User: The surface this binder covers on 3-demethylubiquinone-9 3-methyltransferase, a bacterial protein, is mostly greasy: methionines, leucine, isoleucine and aromatics spread over strands and a nearby helix, with a few polar and charged residues at the edges. Here are the two chains, each numbered from one.

Target: MTFAVTTHLNFRGQARAALDFYQHVFGGEQTVMTYGAMGQAQLAGSPDHVIWGQVAAQDGFRIMAFDVQAGHDHDAGTNAFYVSLRGTSADAVRQRWEALAEGAAILQPIGPSAWSPLYGMLADKFGITWIVDVDPRS

Starting binder: SSDDERERLERLLYEVLRRAGLNLPDDAADALIEFVLAVKELRSEGNVENFPGEFSQLMEGFMDDIREHFPGVSASEAVRVIEELMRQ

Here is the predicted structure of the unmutated complex.
């Protein structure tokens, strides 16, 4: 492997709540460093804002997040990207979907599709849009 | 000097580990000290505009080192030790 790519979500004070939520959904280990703990509280709106954080699970799920600095603009935008979650177990995929759906806007209810026994699409409560399915080759 | 700061951090790390009842392999402890020194150097440069971006790169490198070379070390325990060292 010569490259690694990880989604790094940007927030303005919600990064810890988002990581708590993704740990709830995906399990795994959460790691968080705050501006205060790194001696940089002056850069953030609160010393408890997250300068770097991650949820990483043994099944390969990994996501990072941080809170932007106080003097920087933050605009989450709309419809700029989706995150694709593809699993090999319908039961595991459905469990992740049900947890992701807590507080979400459902864009496509989970169910059978032409290419997968299980497919769905939602915008989660932090505004991240997920496409979720079971790998038809599994 | 940087040698004096390294020696100070090594002594602090040993004390922090003892008080917390934690054990790190020597090479993992070295990686942690190098990370803390790199963060302190980043702070001293005074360029705050890209501090979170540069910090993220240091953190990802450190976490990759721990995962690849020290799979028995908990990431959350390593972070807790880093936080304590940065407080000093």
């Amino acid at each position: 492997m010569t490259f690694a790519v990880t989604t790094h979500l940007n927030f303005r004070g919600q990064a810890r709540a988002a990581l708590d939520f993704y740990q709830h959904v995906f399990g795994g280990e959460q790691t968080v460093m705050t501006y205060g703990a790194m001696g940089q509280a002056q850069l953030a709106g609160s010393p408890d804002h997250v300068i770097w954080g991650q949820v990483a699970a043994q099944d390969g799920f990994r996501i990072m997040a941080f809170d932007v600095q106080a003097g920087h603009d933050h605009d989450a935008g709309t419809n700029a990207f989706y995150v694709s979650l593809r699993g090999t177990s319908a039961d595991a995929v459905r469990q992740r979907w049900e947890a992701l759906a807590e507080g979400a806007a459902i864009l496509q209810p989970i169910g059978p599709s032409a290419w997968s026994p299980l497919y769905g699409m939602l915008a989660d409560k932090f505004g991240i849009t997920w496409i979720v399915d079971v790998d038809p080759r599994s | 000097s940087s040698d004096d700061e390294r020696e100070r951090l090594e002594r602090l790390l040993y004390e922090v580990l003892r008080r917390a009842g934690l054990n790190l392999p020597d090479d993992a402890a070295d990686a942690l000290i190098e990370f803390v020194l790199a963060v302190k150097e980043l702070r001293s440069e005074g360029n705050v505009e890209n501090f979170p971006g540069e910090f993220s790169q240091l953190m990802e490198g450190f976490m990759d080192d721990i995962r690849e070379h020290f799979p028995g070390v908990s990431a959350s325990e390593a972070v807790r030790v880093i936080e304590e060292l940065m407080r000093q």

What holds the starting design there?

Reply: Mainly helix 3 of the binder. Its Phe51 sits against the target's Gln40, Leu43 and Ile51, and its Phe55 against Met33, Met38, Ile51 and Trp52. Helix 4 adds Val79, Ile82 and Met86 over Thr31, Met33 and Met38, while Ser76 hydrogen-bonds to Glu29. The structures and the binding verdicts alike are computed, the verdicts from scores on predicted interfaces; nothing is measured, so whether any design really binds is unknown.

User: The first step combines Arg43→Gln on helix 2, Glu49→Met in the following loop and Glu83→Asp on helix 4. Is this variant predicted to bind the target weaker than the parent sequence, or stronger?

Reply: Weaker, most likely, so the parent sequence stays. There, Arg43 grazes Met38, Gly39 and Gln40, Glu49 hydrogen-bonds to His72, and Glu83 lies against Ala37. The variant's placement is too uncertain to read new contacts. Methionine cannot offer His72 the charged group that glutamate does, which may contribute, but three substitutions share the result.

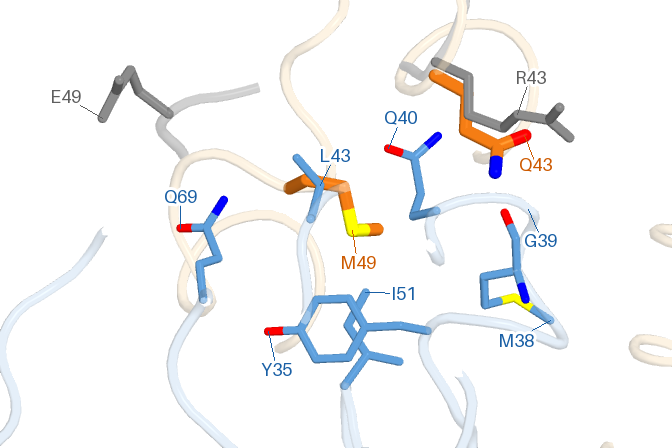
Arg43→Gln and Glu49→Met laid onto the earlier pose, old side chains gray, new ones orange, and target residues including Met38, Gln40 and Gln69 blue. These views use one predicted model apiece and draw its polar contacts as dashes; some don't hold up in repeat predictions, and the text doesn't count them.

User: Next come Arg43→Lys on helix 2 and Met86→Tyr near the end of helix 4. In what direction, if any, would they move binding?

Reply: Downward, by prediction, and the parent sequence is kept. Lys43 grazes the same three residues as Arg43. Tyr86 still packs against Met38 and adds a side-chain hydrogen bond to that residue's backbone, while Glu49 gains a backbone bond to Gln69. The contacts don't explain the loss.

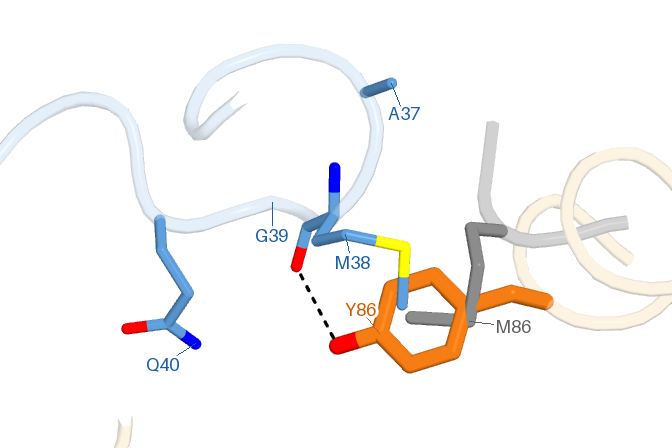
Met86→Tyr beside the target's Ala37, Met38, Gly39 and Gln40.

User: Now two helix 4 substitutions, Ser76→Thr and Glu83→Ile. Is the pair likely to make the binder stickier toward the target?

Reply: No, likely unchanged, so the parent sequence carries on. Thr76 keeps both of serine's hydrogen bonds to Glu29, leans on that residue and adds a bond to the backbone of Gln30. Ile83 reaches Met33 as well as Ala37. Elsewhere, Pro52 trades Phe66 for Leu43 and Ile51. The extra contacts may simply add little.

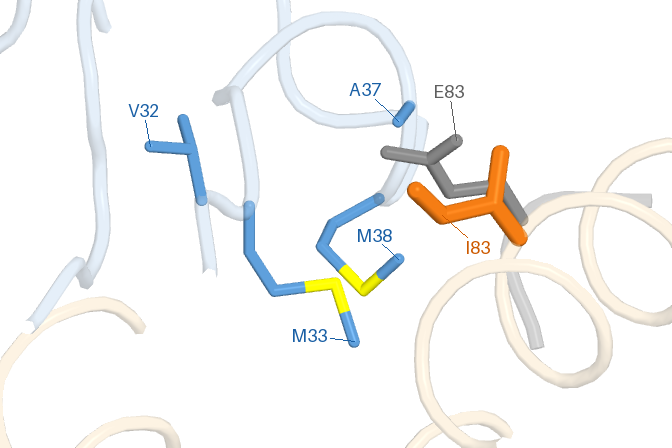
Glu83→Ile beside the target's Val32, Met33, Ala37 and Met38.

User: This step pairs Glu49→Asp in the loop with Ala75→Lys at the start of helix 4. Is the predicted binding weaker than the parent sequence's, or stronger?

Reply: Weaker, most likely, and the parent sequence remains. Glu49's hydrogen bond to His72 becomes a glancing approach to His72 and Gln69, perhaps because aspartate is shorter. Ala75 had a backbone hydrogen bond to Glu29; Lys75 only skims that residue, and neighboring Ser76 loses its side-chain bond there. Ile82 does gain Met38. The two substitutions can't be separated.

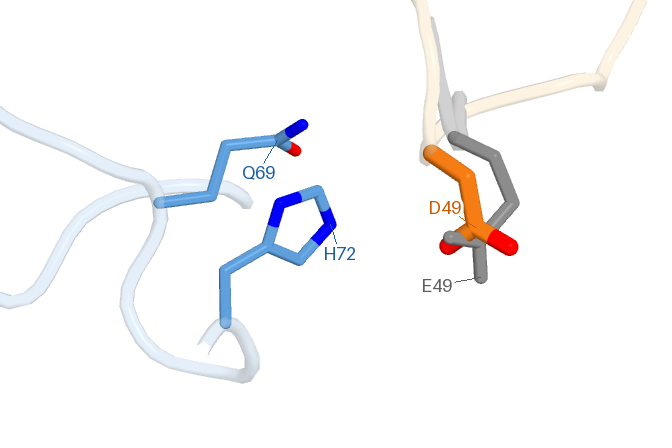
Glu49→Asp beside the target's Gln69 and His72.

User: What about Phe55→Gln and Ser56→Ala, neighbors on helix 3, with Ser76→Asp on helix 4? Which way, if any, would binding move?

Reply: Downward, and by a large margin in the predictions; the parent sequence stands. Phe55 fills a greasy patch of Met33, Met38, Ile51 and Trp52, Ser56 skirts His8 and Trp52, and Ser76 bonds to Glu29. No dependable arrangement emerges for the variant. Polar glutamine is probably a poor substitute for phenylalanine in that patch, though its share of the loss is unknown.

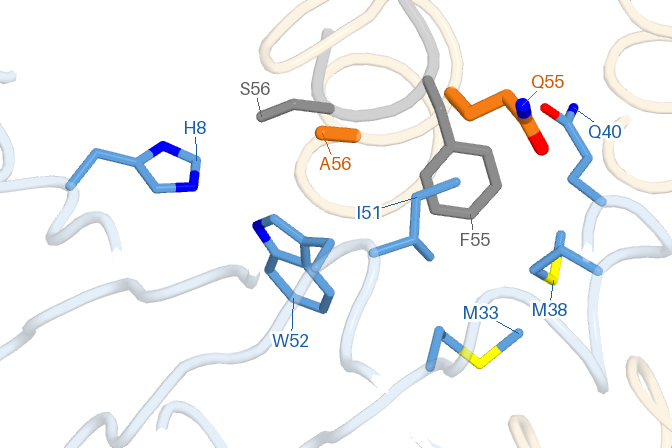
Phe55→Gln and Ser56→Ala beside target residues including Met33, Met38, Ile51 and Trp52.

User: Glu49→Arg in the loop now joins Ser56→Phe on helix 3. Is that likely to make the binder stickier?

Reply: No, likely about as sticky as before, and the parent sequence is retained. Phe56 packs against His8, Trp52 and Phe66, where serine made only light contact. Arg49, however, has no lasting contact in place of glutamate's bond to His72, and Pro52 lets go of Tyr35. Small gains appear at Phe35, Arg43 and Ile82. The new aromatic packing may be offset by what is lost.

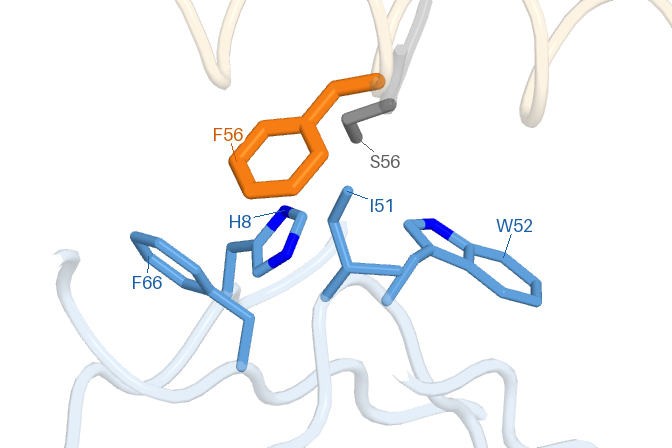
Ser56→Phe beside the target's His8, Ile51, Trp52 and Phe66.

User: Consider Asp65→Phe on helix 3 with Ala75→Lys and Ser76→Thr on helix 4. Is the prediction weaker than for the parent sequence, or stronger?

Reply: Much weaker, most likely, so the parent sequence is unchanged. Asp65 has no settled target contact to begin with, whereas Ala75 and Ser76 both hydrogen-bond to Glu29. The prediction can't place this variant reliably, and the contacts don't show which substitution matters most. Thr76 also appears in the earlier variant that held level, so it is not an obvious culprit.

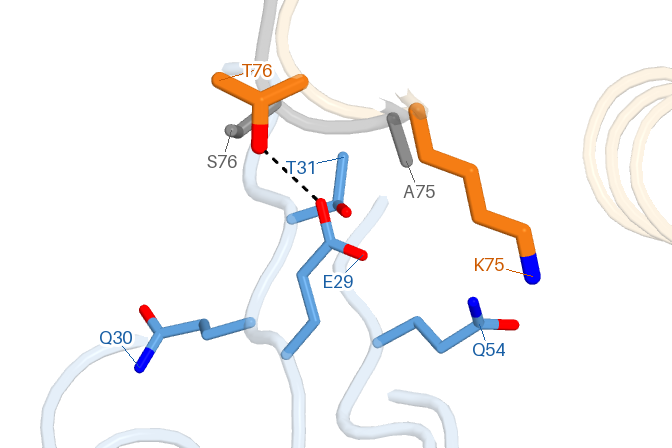
Ala75→Lys and Ser76→Thr beside the target's Glu29, Gln30, Thr31 and Gln54.

User: Then Phe51→Arg at the start of helix 3, Ser74→Thr in the loop before helix 4, and Ala75→Glu just after it. In what direction would binding go?

Reply: Downward, as modelled, and the parent sequence holds its place. Phe51 packs on Gln40, Leu43 and Ile51; Ser74 brushes Glu29, and Ala75 makes its backbone bond there. The variant has no pose firm enough to interpret. A charged arginine is likely a bad match for Leu43 and Ile51, though the other two substitutions may also contribute.

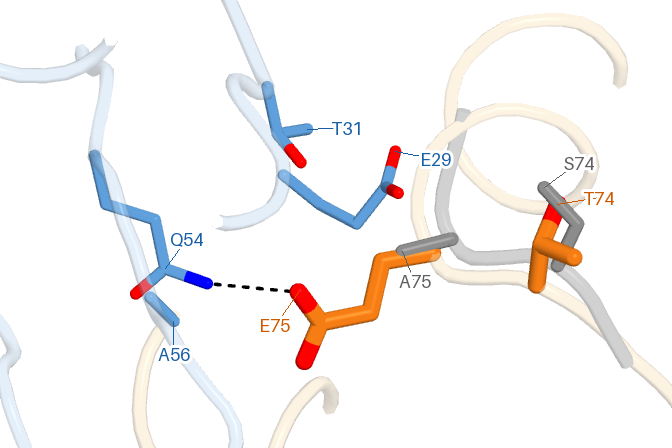
Ser74→Thr and Ala75→Glu beside the target's Glu29, Thr31, Gln54 and Ala56.

User: Two neighbors on helix 4 change here, Ile82→Phe and Glu83→Leu. Is the binder likely to become stickier?

Reply: No, likely no real change, and the parent sequence continues. Phe82 keeps Met33 and adds Met38, while Leu83 swaps Ala37 for Met33. Met59 and Val79 both lose Met33 in return, so the greasy side chains may just be sharing the same surface differently. Phe51 also gains Met38, and Pro52 exchanges Phe66 for Leu43.

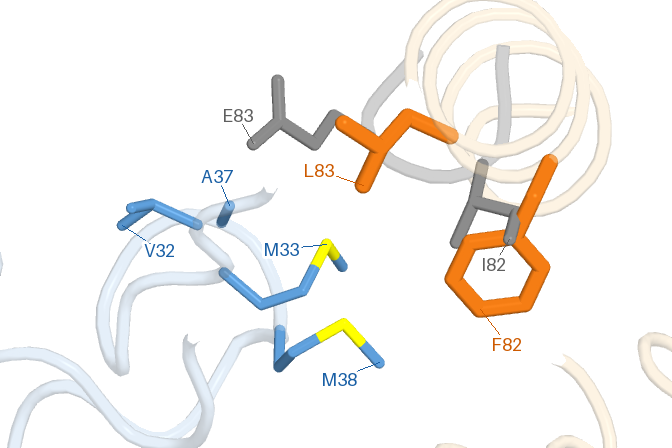
Ile82→Phe and Glu83→Leu beside the target's Val32, Met33, Ala37 and Met38.

User: On helix 3, take Phe51→Tyr together with Glu60→Tyr. Is this pair predicted to bind weaker than the parent sequence, or stronger?

Reply: Far weaker, most likely; the parent sequence is kept. Phe51 holds Gln40, Leu43 and Ile51, and Glu60 rests on Met64. The new tyrosines have no clearly resolved position. One possible reason is that tyrosine's hydroxyl brings polarity to the greasy contact at 51, but the change at 60 comes with it.

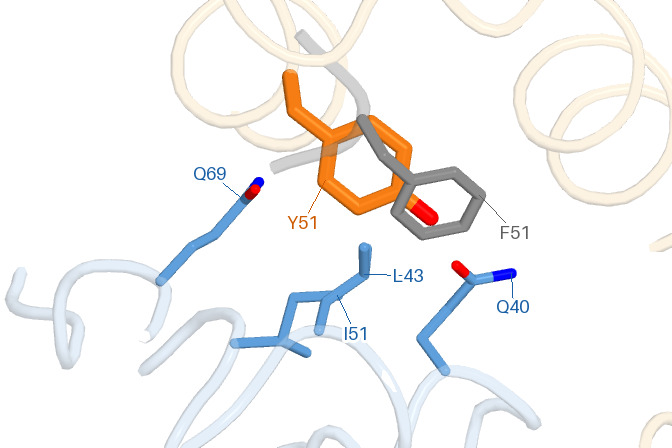
Phe51→Tyr beside the target's Gln40, Leu43, Ile51 and Gln69.

User: Next, Val39→Ile on helix 2 and Pro52→Ala near the start of helix 3. In what direction, if any, would binding move?

Reply: Upward, by prediction, so this variant becomes the new parent sequence. Ala52 keeps proline's contacts with Tyr35, Phe66 and Gln69 and adds a backbone hydrogen bond to Gln69, plausibly because alanine has the backbone N–H that proline lacks. Glu49 gains a backbone bond to His72, and Glu60 reaches Thr6. Residue 39 shows no steady contact before or after, but the pair was tested together.

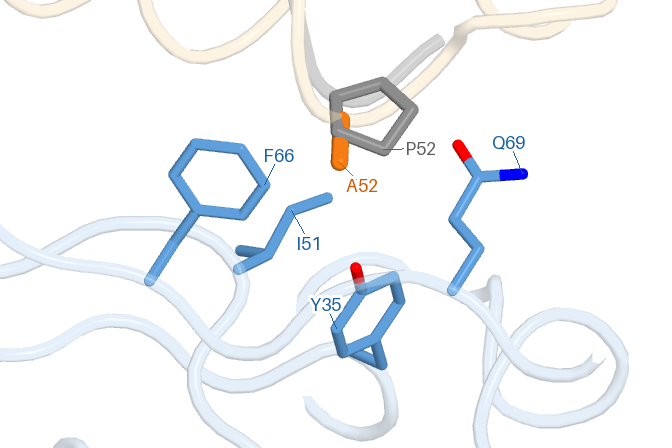
Pro52→Ala beside the target's Tyr35, Ile51, Phe66 and Gln69.

User: From that parent sequence, try Val48→His in the loop with Glu83→Ile on helix 4. Is it likely to be stickier?

Reply: No, likely the same, so the Ile39, Ala52 design remains the parent sequence. Val48 has no settled contact in it, and His48 merely comes near Gln69. Ile83 skims Ala37 and Met38, where glutamate packed against Ala37. With such light contacts on both sides, a level result is unsurprising.

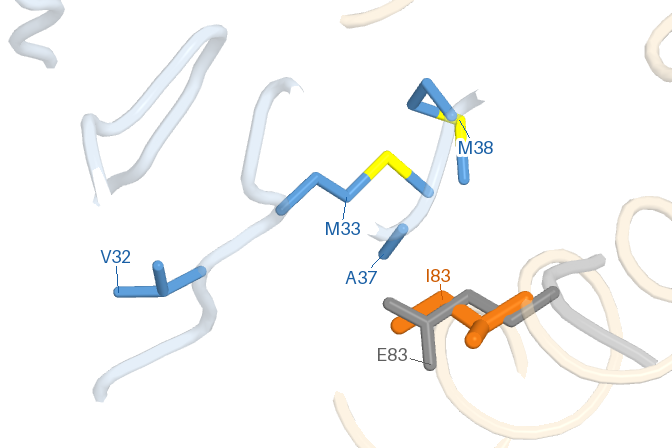
Glu83→Ile, in the new parent sequence, beside the target's Val32, Met33, Ala37 and Met38.

User: Now Val48→His in the loop comes with Phe55→Val and Ser56→Ile on helix 3. Is the variant expected to be weaker than the parent sequence, or stronger?

Reply: Stronger, most likely, and all three substitutions are carried forward. Val55 keeps only Ile51 of phenylalanine's four partners. Ile56 gives up serine's hydrogen bond to the backbone of Ile51 but packs on His8, Trp52 and Phe66, a greasy exchange that may outweigh the loss beside it. His48 now packs on Leu43 and makes a backbone bond to Gln69. Arg43 bonds to the backbone of Met38, while Glu60 loses Thr6 and His8. No single change can take the credit.

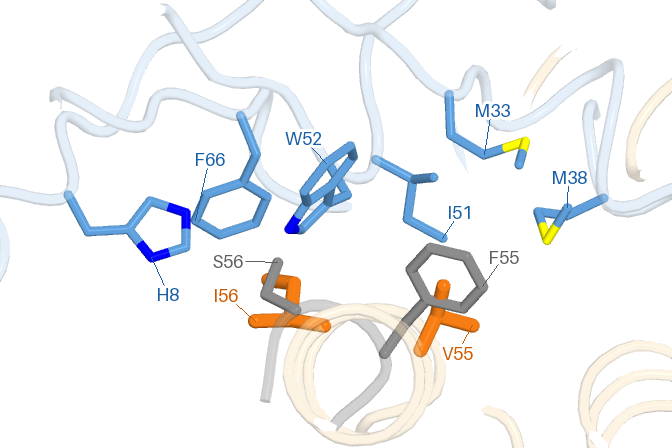
Phe55→Val and Ser56→Ile beside target residues including Met33, Ile51, Trp52 and Phe66.

User: Next, His48→Gln in the loop and Phe51→His on helix 3. Which way would binding go?

Reply: Downward, and far, in the predictions; the parent sequence stays. His48 packs on Leu43, and Phe51 on Gln40, Leu43 and Ile51; each also has a backbone bond to Gln69. The variant's interface can't be drawn with confidence. Histidine is more polar than phenylalanine, which may suit Leu43 and Ile51 poorly, though Gln48 could share the blame.

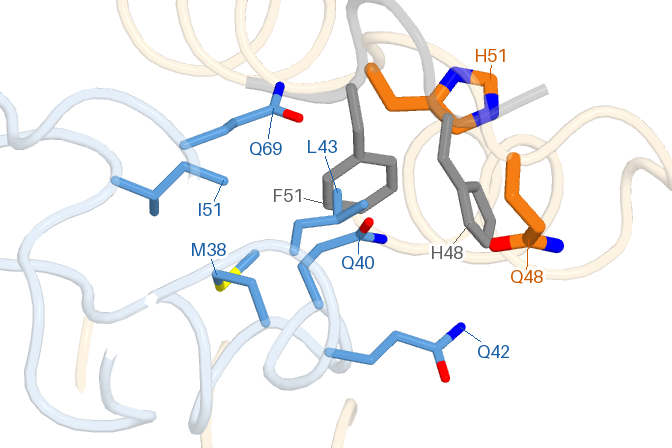
His48→Gln and Phe51→His beside target residues including Gln40, Leu43, Ile51 and Gln69.

User: Three helices change together here: Arg43→His on helix 2, Glu60→Tyr on helix 3 and Ile82→Leu on helix 4. Is the binder likely to be stickier?

Reply: No, likely much less sticky, and the parent sequence is retained. Arg43 bonds to the backbone of Met38, Ile82 packs on Met33, and Glu60 now hydrogen-bonds to Trp52 and forms a salt bridge with Arg62. The new contacts are left unresolved. Tyrosine lacks the negative charge that pairs with Arg62, a likely part of the loss.

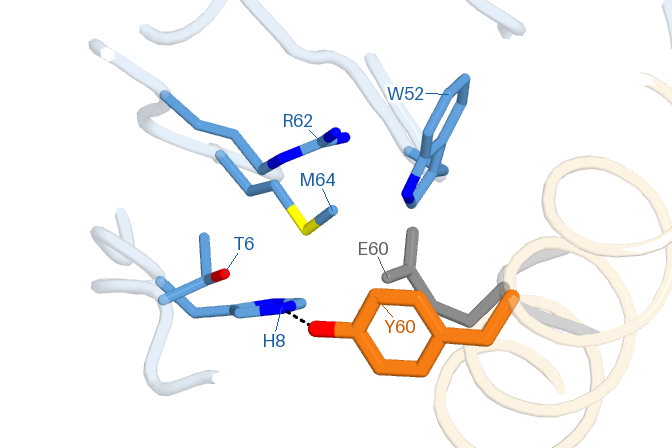
Glu60→Tyr beside the target's Thr6, His8, Trp52, Arg62 and Met64.

User: Take Glu60→Gln on helix 3 with Ala75→Lys and Ser76→Thr on helix 4. Is the predicted outcome weaker, or stronger?

Reply: Far weaker, most likely, so the parent sequence doesn't change. Gln60 still packs on Met64 and bonds to His8, but loses Trp52 and the salt bridge with Arg62, as expected for a neutral side chain. Lys75 gains a backbone bond to Glu29, and Thr76 keeps Glu29 and the backbone of Gln30 while losing Thr31. The lost charge pair is one plausible cause among three substitutions.

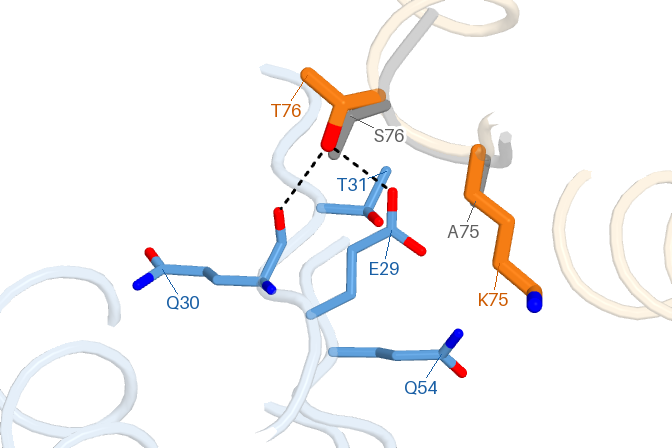
Ala75→Lys and Ser76→Thr, in the current parent sequence, beside the target's Glu29, Gln30, Thr31 and Gln54.

User: What of Gly53→Met on helix 3 and Glu77→Asp on helix 4? In what direction, if any, would binding move?

Reply: Upward, by prediction, and both are carried into a new parent sequence. Gly53 touches nothing on the target; Met53 packs on Phe66, and this added greasy contact may help. Residue 77 has no steady target contact as either acid, yet its effect was not tested separately.

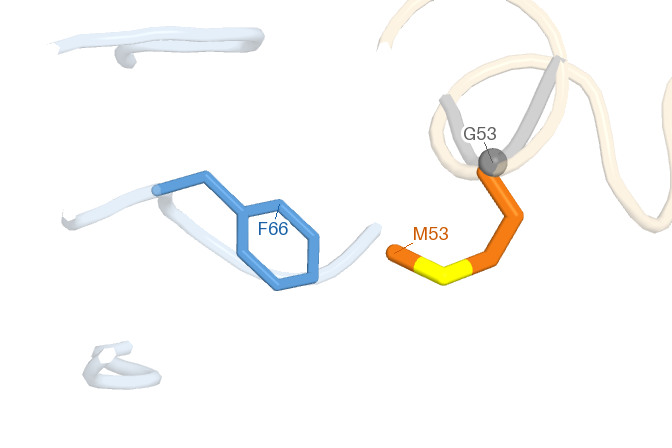
Gly53→Met beside the target's Phe66.

User: From there, consider Arg43→Met on helix 2 with Glu83→Asp and Met86→Glu on helix 4. Is the binder likely to be stickier?

Reply: No, likely far less sticky; the parent sequence stands. Met43 loses arginine's bond to the backbone of Met38 and only skims Met38 and Gln40. Asp83 keeps a faint touch on Ala37 but not Met33, and Val79 loses Met33 too. Glu86 no longer packs on Met38, where a charged side chain is probably unwelcome. The shares can't be divided.

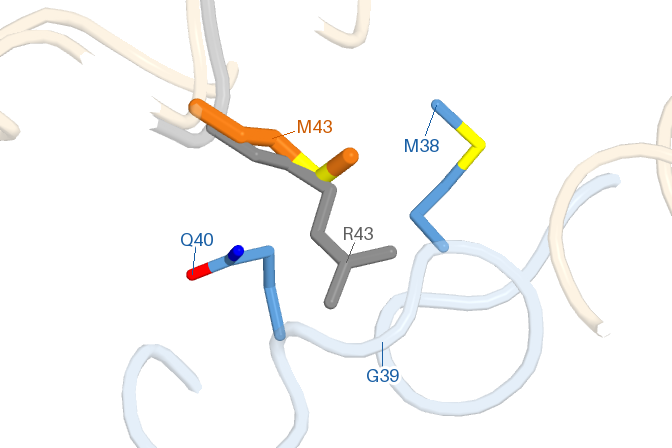
Arg43→Met beside the target's Met38, Gly39 and Gln40.

User: And Glu60→Arg on helix 3 with Ile82→Pro on helix 4? Is the prediction weaker than for the parent sequence, or stronger?

Reply: Far weaker, most likely, so the parent sequence is kept. Arg60 packs on His8 and Met64 but loses Trp52 and the salt bridge; its positive charge likely repels Arg62. Pro82 loses Met33 altogether. Arg43, Ala75 and Ser76 also shed contacts with Gln40, Thr31 and Glu29, so the damage isn't confined to one position.

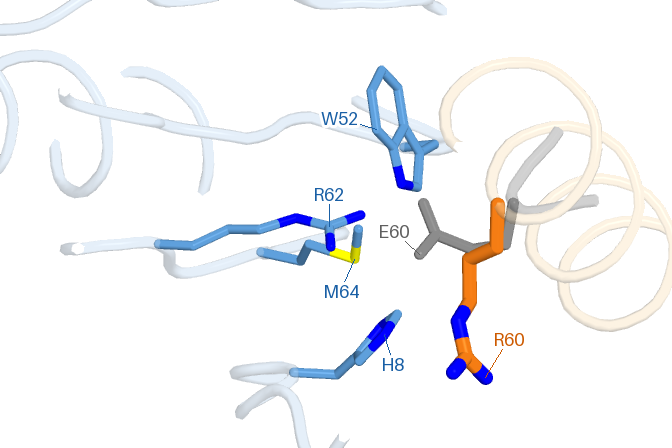
Glu60→Arg beside the target's His8, Trp52, Arg62 and Met64.

User: Which design ends up best?

Reply: The one carrying Val39→Ile, Val48→His, Pro52→Ala, Gly53→Met, Phe55→Val, Ser56→Ile and Glu77→Asp. Its predicted binding is far better than the starting design's.

Final binder: SSDDERERLERLLYEVLRRAGLNLPDDAADALIEFVLAIKELRSEGNHENFAMEVIQLMEGFMDDIREHFPGVSASDAVRVIEELMRQ

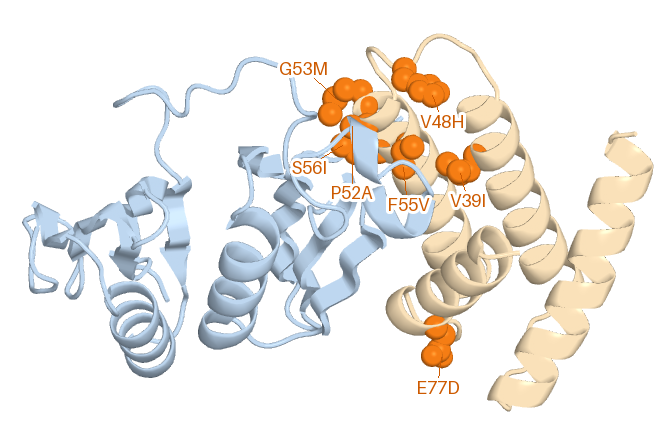
The whole final complex, target pale blue and binder pale orange, with the side chains that differ from the start as orange spheres.

User: So what does this target want from a binder?

Reply: The predictions favor a greasy helix 3 with one well-placed acid. Phe51 belongs over Leu43 and Ile51: arginine, tyrosine and histidine there all came in losing combinations. Ile56 and Met53 suit Trp52 and Phe66, and small Ala52 fits beside Gln69. Val55 works in that setting, while polar Gln55 appeared only in a large loss. Glu60 looks worth keeping for Arg62 and Trp52, since tyrosine, glutamine and arginine all fell far behind, though always with other changes.

On helix 4, the predictions favor greasy side chains at 79, 82 and 86 facing Met33 and Met38, although Phe82 gained nothing and Leu82 came with a large loss. Position 83 accepts isoleucine or leucine without clear benefit. Near Glu29, a small residue at 75 and serine at 76 are the safer choice: lysine or glutamate at 75 appeared only in losing sets, while Thr76 held level once. Arg43 is also best left alone, as four replacements all sat in variants predicted to be weaker. His48 helped only in company. Above all, avoid putting polar or charged groups against the methionine, leucine and isoleucine surface, or a positive charge beside Arg62.